Reviewing an antibody Fv against a HEAT repeat domain-containing protein, mutant by mutant

The target was a HEAT repeat domain-containing protein from Candidatus Melainabacteria bacterium, possibly one domain of it: MLNQKDEEIRKKISIELCENLVYRLNPLQKKETKIGALIAIKNLIKESKINDPILENCLIDAIIDNDVEIRLLIHQIIKEIANPHIIELLKIKLNNDETNDSVKKEIEELLHSF
The binder was an antibody Fv with a heavy chain (HC) and a light chain (LC), each numbered sequentially from its first residue, and the first parent sequence was: VH: EVQLQQSGPELVKPGASVKMSCKASGYTFTTYRIHWVKQKPGQGLEWIGYILAYYDYTKYNEKFKGKATLTSDKSSSTAYMELSSLTSEDSAVYYCARDFHFKYWGQGTLVTVSA VL: DIVMTQSPATLSVTPGDRVSLSCRASQSVENALHWYRQKSHESPRLLIKYVRVLESGIPSRFSGSGSGSDFTLSINSVEPEDVGVYYCQNGLNFPFTFGSGTKLEIK

Predicted structure:
Amino acid sequence: MLNQKDEEIRKKISIELCENLVYRLNPLQKKETKIGALIAIKNLIKESKINDPILENCLIDAIIDNDVEIRLLIHQIIKEIANPHIIELLKIKLNNDETNDSVKKEIEELLHSF
Amino acid sequence: EVQLQQSGPELVKPGASVKMSCKASGYTFTTYRIHWVKQKPGQGLEWIGYILAYYDYTKYNEKFKGKATLTSDKSSSTAYMELSSLTSEDSAVYYCARDFHFKYWGQGTLVTVSA
Amino acid sequence: DIVMTQSPATLSVTPGDRVSLSCRASQSVENALHWYRQKSHESPRLLIKYVRVLESGIPSRFSGSGSGSDFTLSINSVEPEDVGVYYCQNGLNFPFTFGSGTKLEIK
């Protein structure tokens, strides 16, 4: 249970992370930069127990990355979150015409792991 | 599916205020930013700011601080922008658009400031 | 603020022409550069995100190139429906900024 000061700090961190994350995870970003950002997010979730819909939206938007290693790292982070909101976002991504079939298969497997 | 429906045109006098709306549908309104963009007649686009309804958080272009106020109503999935102390420089079409790269735009709200 | 400079201001072409529209940023926007087309009396439409990724439903005659601070939108065979104003956008840092636009006309 977070007190009011911790909630305000958590909100600010989530907003700033999301803004930075969109940039760090764009399709043309260097793989090393993407990995660094994802590791930082994973550690933040684990250590600070941040569980925020804005962060979840950013992660899900990046789940269609062309690099399988990036996609799998995102899957690890999503499993750490595993809440109704991220599950709904995964289902939306599964039905999106922009999502290729191999990525859809990965999302189906991820959904079954819950 | 994702749609942003904006309120109709406004004809207003200098010194007044106007409040326009942007109703979202087809997605979870509170968890994506709604951005606002100004376009004066025959001119380009200026980013005003955004609102993130989940936190009631706003970010403004410094140029529009004190001019524009962004609010939202979560229950109706509607974002609002109020423009204050209107002058002829505020006559423009105002768009709302959704995060991250503006794929989804409203149809625009024309504001005409006329004496 | 990052200033986005587009050239030319107006481009008059014949259908079938190959055209290139320039966008330069006053400082690097890395790969966070997006392109829009706005037809008369319409809202802008996203064409290309992240320099060269075509948005869904955009014809393959459109392409983007460049990096850092110097970017190009190309149309390899202009069609009459391509008439409009094209804007590039800094999507890296707030405030987001747009170029002044290139008006594409059919002669």
């Amino acid at each position: 249970m977070l007190n009011q000061k911790d909630e305000e700090i958590r909100k600010k961190i989530s907003i700033e992370l999301c803004e930075n994350l969109v940039y760090r995870l764009n399709p043309l970003q260097k793989k090393e930069t993407k990995i660094g950002a994802l590791i930082a997010i994973k550690n933040l979730i684990k250590e600070s127990k941040i569980n925020d819909p804005i962060l979840e939206n950013c992660l899900i938007d990046a789940i269609i990355d062309n690099d399988v290693e990036i996609r799998l790292l995102i899957h690890q982070i999503i499993k750490e979150i595993a809440n109704p909101h991220i599950i709904e976002l995964l289902k939306i991504k599964l039905n999106n015409d922009e999502t290729n079939d191999s990525v859809k298969k990965e999302i189906e497997e991820l959904l079954h792991s819950f | 599916e994702v749609q942003l429906q904006q309120s109709g045109p406004e004809l207003v006098k200098p010194g007044a205020s106007v409040k326009m709306s942007c109703k979202a549908s087809g997605y979870t309104f509170t968890t994506y930013r709604i951005h606002w963009v100004k376009q004066k007649p025959g001119q380009g686009l200026e980013w005003i700011g955004y609102i993130l309804a989940y936190y009631d958080y706003t970010k403004y272009n410094e140029k529009f601080k004190g001019k524009a106020t962004l609010t939202s109503d979560k229950s109706s999935s509607t974002a609002y922008m109020e423009l204050s102390s209107l002058t002829s420089e505020d006559s423009a079409v105002y768009y709302c658009a959704r995060d991250f790269h503006f794929k989804y735009w409203g149809q625009g709200t024309l504001v005409t400031v006329s004496a | 603020d990052i200033v986005m400079t587009q050239s030319p201001a107006t481009l008059s072409v014949t259908p079938g022409d190959r055209v290139s529209l320039s966008c330069r940023a006053s400082q690097s926007v890395e790969n966070a550069l997006h392109w829009y087309r706005q037809k008369s009396h319409e809202s802008p439409r996203l064409l290309i995100k992240y320099v060269r990724v075509l948005e869904s439903g955009i014809p393959s005659r459109f392409s983007g190139s460049g990096s850092g601070s110097d970017f190009t939108l190309s149309i390899n065979s202009v069609e009459p429906e391509d008439v409009g104003v094209y804007y590039c956008q800094n999507g890296l840092n707030f405030p987001f900024t747009f170029g002044s636009g290139t008006k594409l006309e059919i002669k």
The structures and binding outcomes below were all computed from predicted interfaces; none has been measured.

The first mutant carried one replacement, HC Tyr50Ile, in CDR-H2. In the parent sequence, HC Tyr50 hydrogen-bonded to the target's Glu19. Carrying HC Tyr50Ile, the complex was predicted to be far less stable than with the parent sequence, which was kept. The model no longer gave a trustworthy placement of binder on target, so there were no new contacts to read. A likely reason is that isoleucine has neither the hydroxyl nor the aromatic ring of tyrosine.

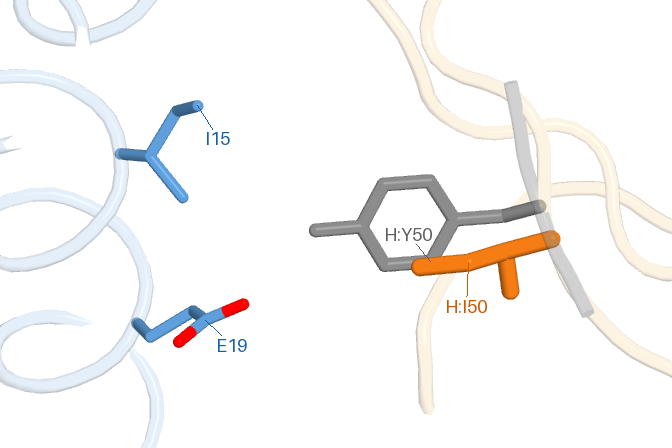
HC Tyr50Ile near the target's Ile15 and Glu19, with the old side chain in gray, the new one in orange and the target's residues in blue. Here and below, any dashes link polar atoms that lie close in one sampled model; the text goes by what most predictions agree on, which may be fewer bonds.

The next mutant changed the same residue to a small polar one, HC Tyr50Asn, again replacing the tyrosine that hydrogen-bonded to the target's Glu19. Predicted binding of the target deteriorated badly, and the parent sequence stayed as it was. Once more the modelled complex was too uncertain to interpret. Asparagine can hydrogen-bond, so polarity alone was apparently not enough; the size and ring of tyrosine probably mattered too.

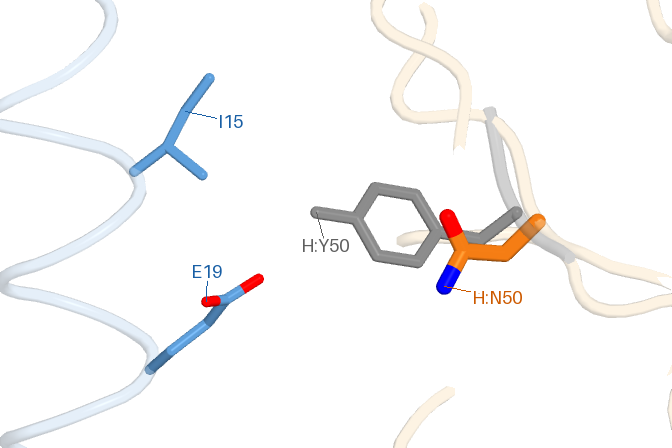
HC Tyr50Asn beside the target's Ile15 and Glu19.

Three replacements came together in the following mutant: HC Thr30Phe in CDR-H1, HC Tyr55Met in CDR-H2 and LC Lys49Arg in the framework. HC Thr30 had no lasting contact with the target, and LC Lys49 only grazed the target's Glu98. HC Tyr55 did more, packing against the target's Lys11, Ile15 and Asp52 and hydrogen-bonding to Asp52. With all three made, binding would probably be severely compromised, so none was carried forward. No reliable interface was predicted. Losing the ring and hydroxyl of HC Tyr55 may have contributed, but the three effects cannot be separated.

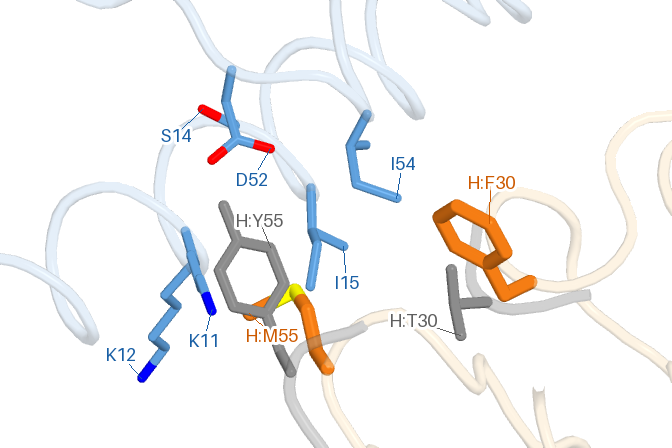
HC Thr30Phe and HC Tyr55Met, with the target's Lys11, Lys12, Ser14, Ile15, Asp52 and Ile54.

Another mutant paired two CDR-H1 replacements, HC Thr28Ile and HC Thr31Val. HC Thr28 had no steady contact with the target. HC Thr31 packed on the target's Pro53 and hydrogen-bonded to Asn57 through both its side chain and its backbone. Within the binder, this pair of changes was predicted to increase affinity for the target, a plain gain, and both became part of the parent sequence. HC Ile28 now packed on the target's Glu88, Leu89 and Ile92. HC Val31 touched Pro53, Ile54 and Asn57 and kept the backbone hydrogen bond. Added nonpolar contact probably outweighed the lost side-chain hydrogen bond, though the two changes were not tested apart.

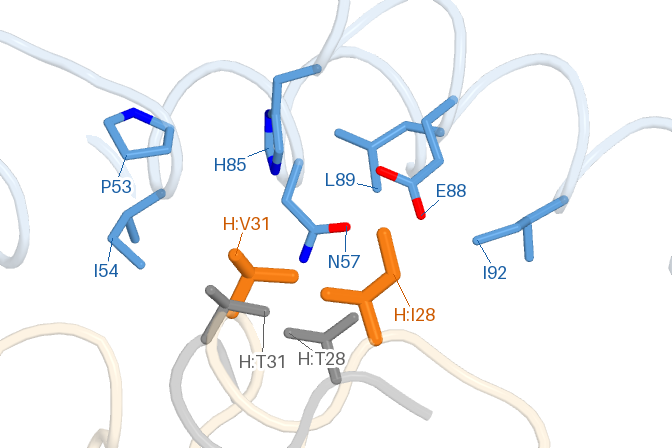
HC Thr28Ile and HC Thr31Val against the target's Pro53, Ile54, Asn57, His85, Glu88, Leu89 and Ile92.

On this updated parent sequence, a mutant combined HC Tyr54Ile and HC Tyr55Asp in CDR-H2 with LC Tyr50Val in CDR-L2. HC Tyr54 packed on the target's Pro53 and Ile54; HC Tyr55 on Lys11, Ser14, Ile15 and Ile54; and LC Tyr50 on Asn26, Pro27 and Leu28. Of the two, the parent sequence was predicted to be by far the better binder, and it was retained. The mutant's own interface could not be modelled with any certainty. Three tyrosines were lost at once, two of them to smaller nonpolar side chains and one to a charged one, so the blame cannot be divided.

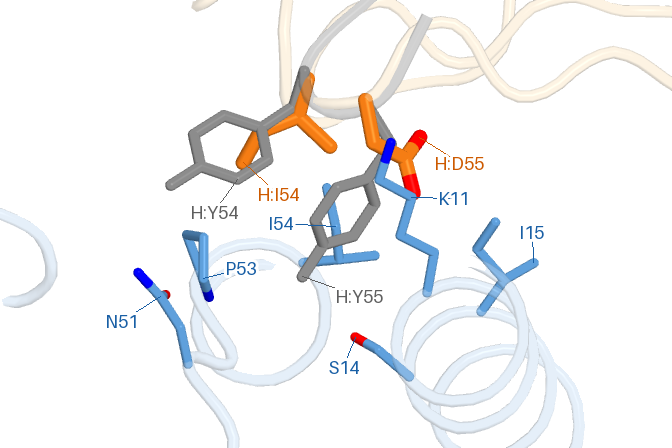
HC Tyr54Ile and HC Tyr55Asp, laid onto the earlier design's pose, near the target's Lys11, Ser14, Ile15, Asn51, Pro53 and Ile54.

Next came HC Arg33Thr in CDR-H1, made alone. HC Arg33 formed a salt bridge with the target's Glu19 and packed against it. Carrying the replacement, the complex appeared far less stable in the prediction, and arginine was kept. HC Thr33 made no steady contact with the target. HC Lys59 picked up a salt bridge with Glu19, while HC Leu52 lost its packing on Ile15 and LC Asn31 its packing on Leu28. Threonine is short and uncharged, and the lysine's new salt bridge evidently did not make up for the missing arginine.

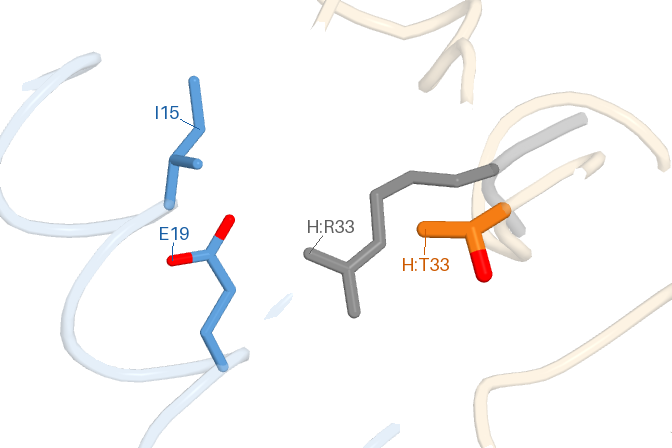
HC Arg33Thr at the target's Ile15 and Glu19.

Another single replacement, HC Tyr32Asn, also fell in CDR-H1. HC Tyr32 packed on the target's Asn57 and Asp61 and hydrogen-bonded to Asp61. Predicted binding after the change remained comparable, and the parent sequence kept its tyrosine. HC Asn32 hydrogen-bonded to Asn57 instead and no longer contacted Asp61. One polar contact may roughly have replaced the other, suggesting that the aromatic ring was not essential here.

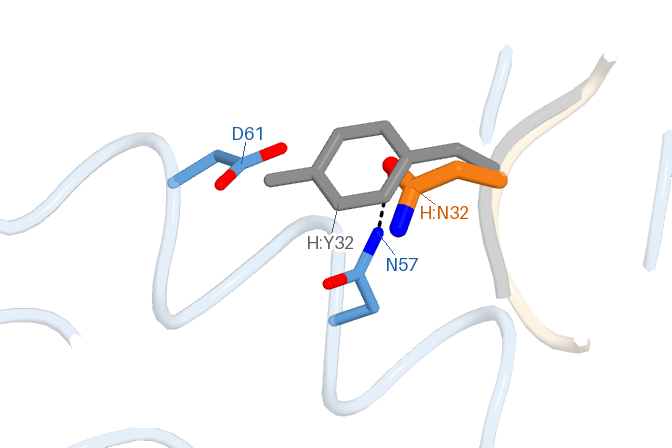
HC Tyr32Asn with the target's Asn57 and Asp61.

The mutant after that joined HC Ile28Ser in CDR-H1 to HC Leu52Tyr in CDR-H2. HC Ile28 packed on the target's Glu88, Leu89 and Ile92, and HC Leu52 on Ile15 and Ile54. If both were made, binding would probably be compromised, plainly though not drastically, and neither was adopted. HC Ser28 only brushed His85, Leu89 and Ile92. HC Tyr52 still reached Ile15 and Ile54, but HC Arg33, HC Tyr54 and HC Tyr55 each lost a packing contact nearby. Serine's small polar side chain suits a nonpolar patch poorly, which may explain part of the decline.

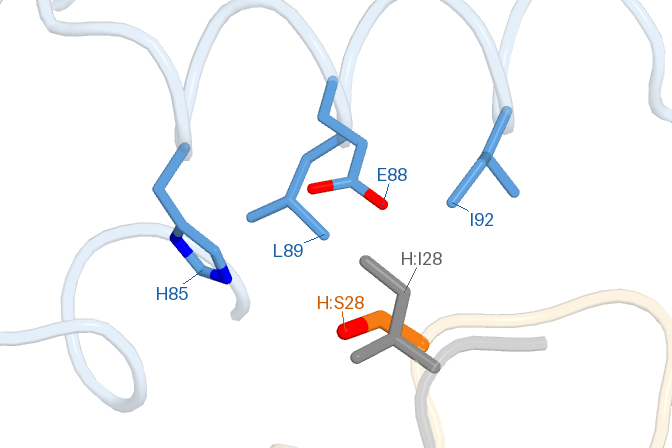
HC Ile28Ser facing the target's His85, Glu88, Leu89 and Ile92.

HC Leu52Tyr returned in the next mutant, this time with HC Tyr54Phe, both in CDR-H2. The old HC Leu52 packed on the target's Ile15 and Ile54, and HC Tyr54 on Pro53 and Ile54. Together these changes were predicted to decrease affinity for the target, again plainly, and the parent sequence stood. HC Tyr52 kept both its contacts, but HC Phe54 held only Pro53. HC Val31 lost its packing on Ile54 and HC Tyr55 its packing on Ile15. The bulkier residue at position 52 may have disturbed its neighbors, though its own contacts do not show a defect.

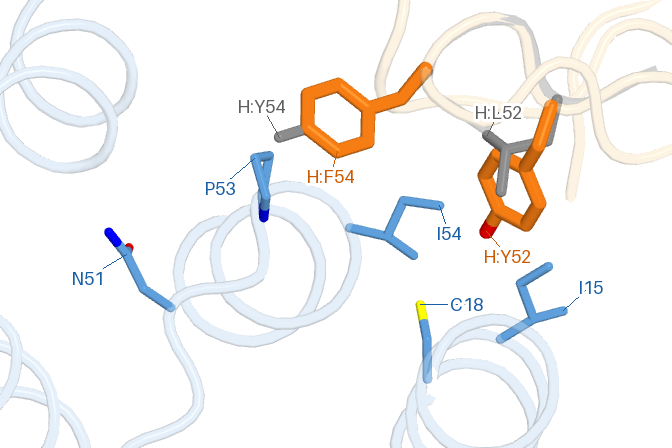
HC Leu52Tyr and HC Tyr54Phe among the target's Ile15, Cys18, Asn51, Pro53 and Ile54.

Attention then passed to CDR-L3 and a single replacement, LC Phe94Tyr. LC Phe94 had only slight contact with the target's Glu19. Of the two, the mutant was the better predicted binder by a plain margin, and LC Tyr94 entered the parent sequence. It packed on Glu19 and hydrogen-bonded to it. The added hydroxyl probably gave the acidic residue a polar partner while the ring was kept.

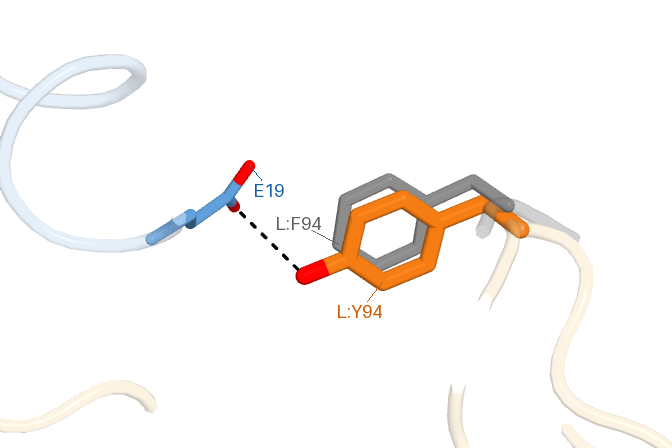
LC Phe94Tyr next to the target's Glu19.

A triple mutant followed: HC Tyr32Lys in CDR-H1, LC Tyr50Thr in CDR-L2 and LC Leu92Tyr in CDR-L3. HC Tyr32 packed on the target's Asn57 and Asp61 and hydrogen-bonded to Asp61; LC Tyr50 packed on Asn26, Pro27 and Leu28; and LC Leu92 packed on Tyr23. The complex was predicted to be far less stable than with the parent sequence, which did not change. HC Lys32 formed a salt bridge with Asp61 and a hydrogen bond to Asn57, but LC Thr50 lost steady contact, and LC Tyr92 moved to Arg24, which it packed on and hydrogen-bonded to through its backbone. Threonine was probably too small to replace the tyrosine's contacts, though the shares of the three changes remain unknown.

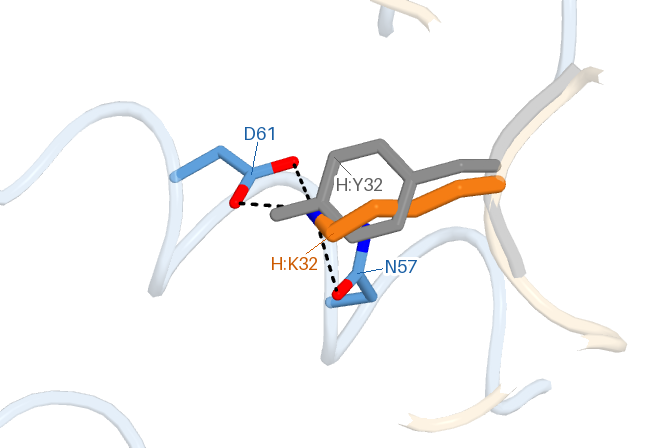
HC Tyr32Lys by the target's Asn57 and Asp61.

Another triple mutant carried HC Tyr32Glu, HC Tyr54Asp and LC Tyr94Trp. The old HC Tyr32 touched the target's Asn57 and Asp61, HC Tyr54 packed on Pro53 and Ile54, and LC Tyr94 packed on and hydrogen-bonded to Glu19. Predicted binding deteriorated sharply, and all three tyrosines were kept. No dependable pose emerged. Putting a negative charge at HC position 32, near the target's Asp61, was probably unfavorable, but the other two changes could have done as much harm.

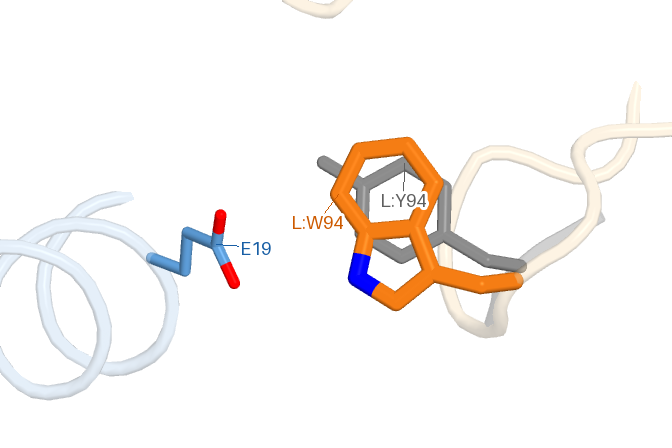
LC Tyr94Trp and the target's Glu19.

The next mutant held HC Tyr50Asn and HC Tyr57Trp in CDR-H2, and LC Val53Ile in CDR-L2. By now HC Tyr50 only lightly touched the target's Ile15 and Glu19; HC Tyr57 packed on Ile15, and LC Val53 on Pro27 and Leu28. With these changes made, binding would probably be severely compromised, so the parent sequence was left alone. HC Asn50 had no steady contact. HC Trp57 packed on Lys12 as well as Ile15, and LC Ile53 kept both its contacts. Elsewhere, HC Val31 lost its backbone hydrogen bond to Asn57. The loss of HC Tyr50 is the likeliest cause, since the same replacement had failed alone in the first parent sequence.

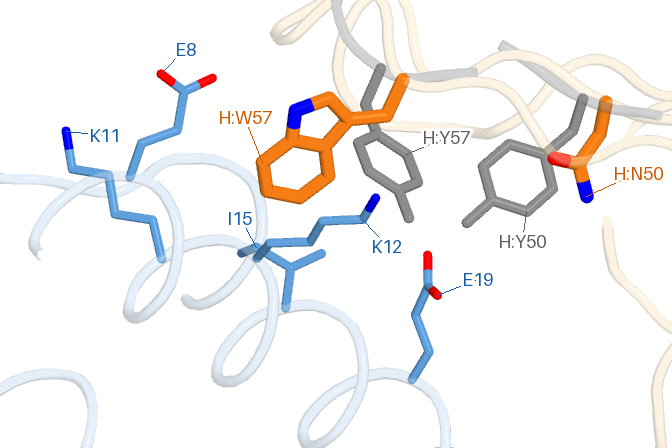
HC Tyr50Asn and HC Tyr57Trp around the target's Glu8, Lys11, Lys12, Ile15 and Glu19.

Three more heavy-chain replacements were then combined: HC Val31Leu and HC Arg33Gln in CDR-H1, and HC Tyr55Ser in CDR-H2. HC Val31 packed on the target's Pro53, Ile54 and Asn57, with a backbone hydrogen bond to Asn57. HC Arg33 packed on and salt-bridged Glu19. HC Tyr55 packed on Lys11, Ile15 and Ile54 and hydrogen-bonded to Asp52. Within the binder, this set was predicted to decrease affinity greatly, and none of it was kept. The interface could not be placed reliably. Glutamine lacks arginine's positive charge, a probable factor given the earlier threonine result, but not one isolated here.

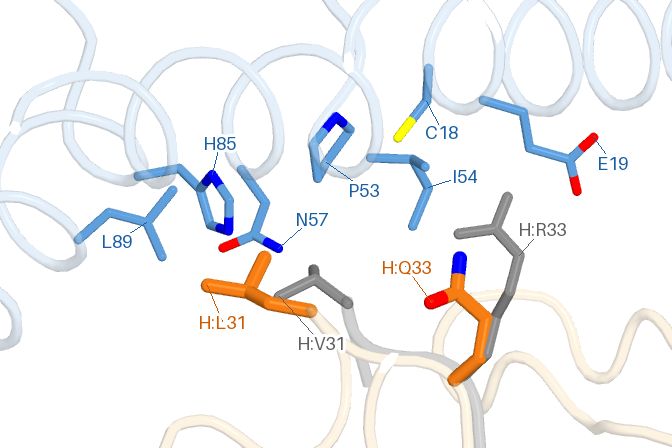
HC Val31Leu and HC Arg33Gln, laid onto the earlier design's pose, with the target's Cys18, Glu19, Pro53, Ile54, Asn57, His85 and Leu89.

A further mutant brought HC Tyr55Phe in CDR-H2 together with LC Glu30Asp and LC Ala32Val in CDR-L1. HC Tyr55 packed on the target's Lys11, Ile15 and Ile54 and hydrogen-bonded to Asp52. LC Glu30 packed on and hydrogen-bonded to Tyr23, which LC Ala32 scarcely reached. Of the two, the mutant was predicted to be the better binder, by a plain margin, and all three replacements joined the parent sequence. HC Phe55 gave up the hydrogen bond but packed on Lys11, Ser14, Ile15 and Ile54. LC Asp30 kept its hydrogen bond, and LC Val32 now packed on Tyr23. More nonpolar contact is a reasonable explanation, though no single change can claim the gain.

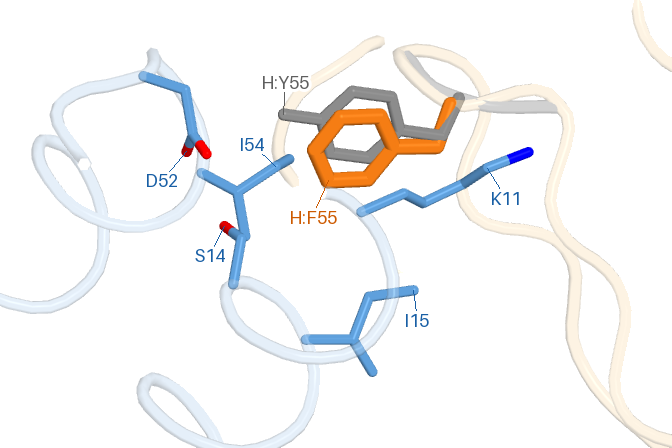
HC Tyr55Phe with the target's Lys11, Ser14, Ile15, Asp52 and Ile54.

From this newer parent sequence, a mutant took on HC Tyr50Trp and HC Tyr54Pro in CDR-H2 and HC Tyr104Gln in CDR-H3. HC Tyr50 lightly touched the target's Ile15 and Glu19, HC Tyr54 packed on Pro53 and Ile54, and HC Tyr104 made marginal contact with Asn96 and Glu98. The complex appeared far less stable in the prediction, and the three tyrosines remained. No firm binding mode was found. Proline has no aromatic ring and restricts the backbone, so it may have hurt, but the contacts cannot assign the damage.

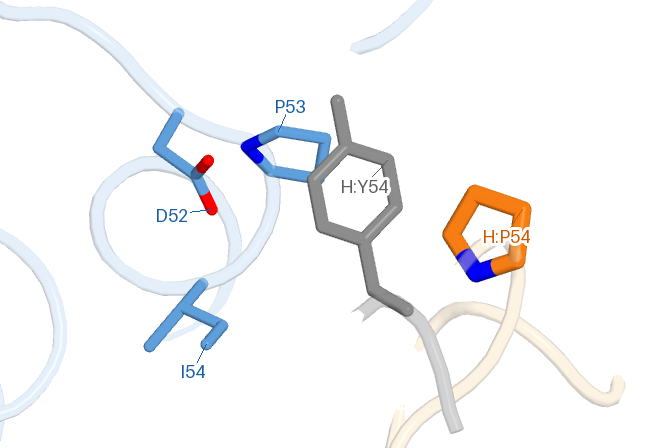
HC Tyr54Pro near the target's Asp52, Pro53 and Ile54.

One mutant remained, with the single replacement LC Leu92Glu in CDR-L3. LC Leu92 packed on the target's Tyr23. Predicted binding deteriorated severely, and leucine stayed. LC Glu92 made no steady contact with the target. HC Tyr32 gained a hydrogen bond to Asn57 and HC Tyr50 one to Glu19, while HC Lys103 lost its packing on Glu98 and LC Val51 its packing on Leu28. A charged side chain was probably a poor substitute for a nonpolar one against the tyrosine, and the new hydrogen bonds did not compensate.

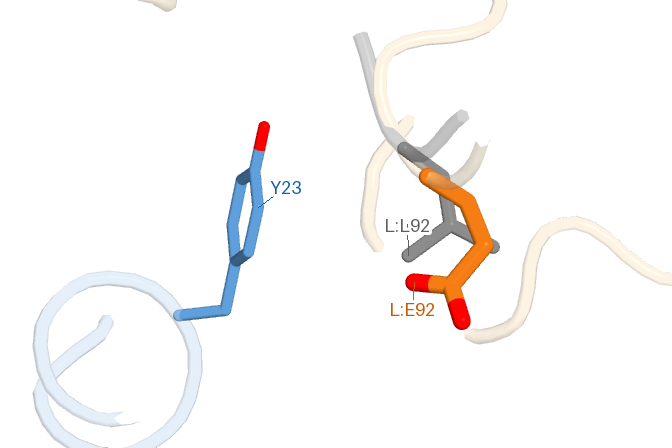
LC Leu92Glu and the target's Tyr23.

The best design overall was therefore the parent sequence carrying HC Thr28Ile, HC Thr31Val, HC Tyr55Phe, LC Glu30Asp, LC Ala32Val and LC Phe94Tyr. It was predicted to bind far better than the starting design, with a confidently modelled interface: VH: EVQLQQSGPELVKPGASVKMSCKASGYIFTVYRIHWVKQKPGQGLEWIGYILAYFDYTKYNEKFKGKATLTSDKSSSTAYMELSSLTSEDSAVYYCARDFHFKYWGQGTLVTVSA VL: DIVMTQSPATLSVTPGDRVSLSCRASQSVDNVLHWYRQKSHESPRLLIKYVRVLESGIPSRFSGSGSGSDFTLSINSVEPEDVGVYYCQNGLNYPFTFGSGTKLEIK

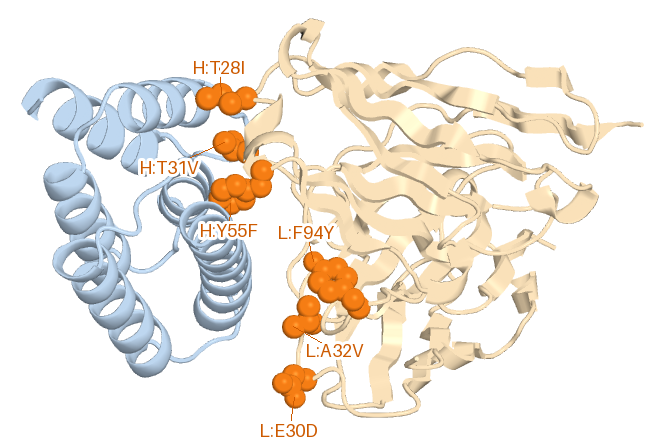
The whole final complex, with the target in pale blue, the binder in pale orange and the side chains that differ from the start as orange spheres.

For this target, the predictions favored a binder that pairs nonpolar packing with a few well-placed polar contacts. At the target's Glu19, they favored keeping HC Arg33 for its positive charge and LC Tyr94 for its ring and hydroxyl. HC Tyr50 is also best kept: isoleucine and asparagine each failed there alone, even though the final model shows little direct contact from the tyrosine. Around Ile15, Pro53 and Ile54, the favored side chains were leucine at HC position 52, tyrosine at 54 and an aromatic one at 55, where phenylalanine was part of a successful set. The evidence at these three positions comes only from combined changes. Nonpolar residues at HC positions 28 and 31 suited the surface running from Pro53 to Ile92, again as a pair. LC Leu92 should stay nonpolar against Tyr23, and LC Tyr50 is best left to cover Asn26, Pro27 and Leu28, with less certainty. HC position 32 tolerated asparagine, so it offers some freedom, but a negative charge facing Asp61 is a doubtful choice. Above all, the predictions advise against removing the charge at HC Arg33, placing a charge at LC position 92 or trimming HC Tyr50.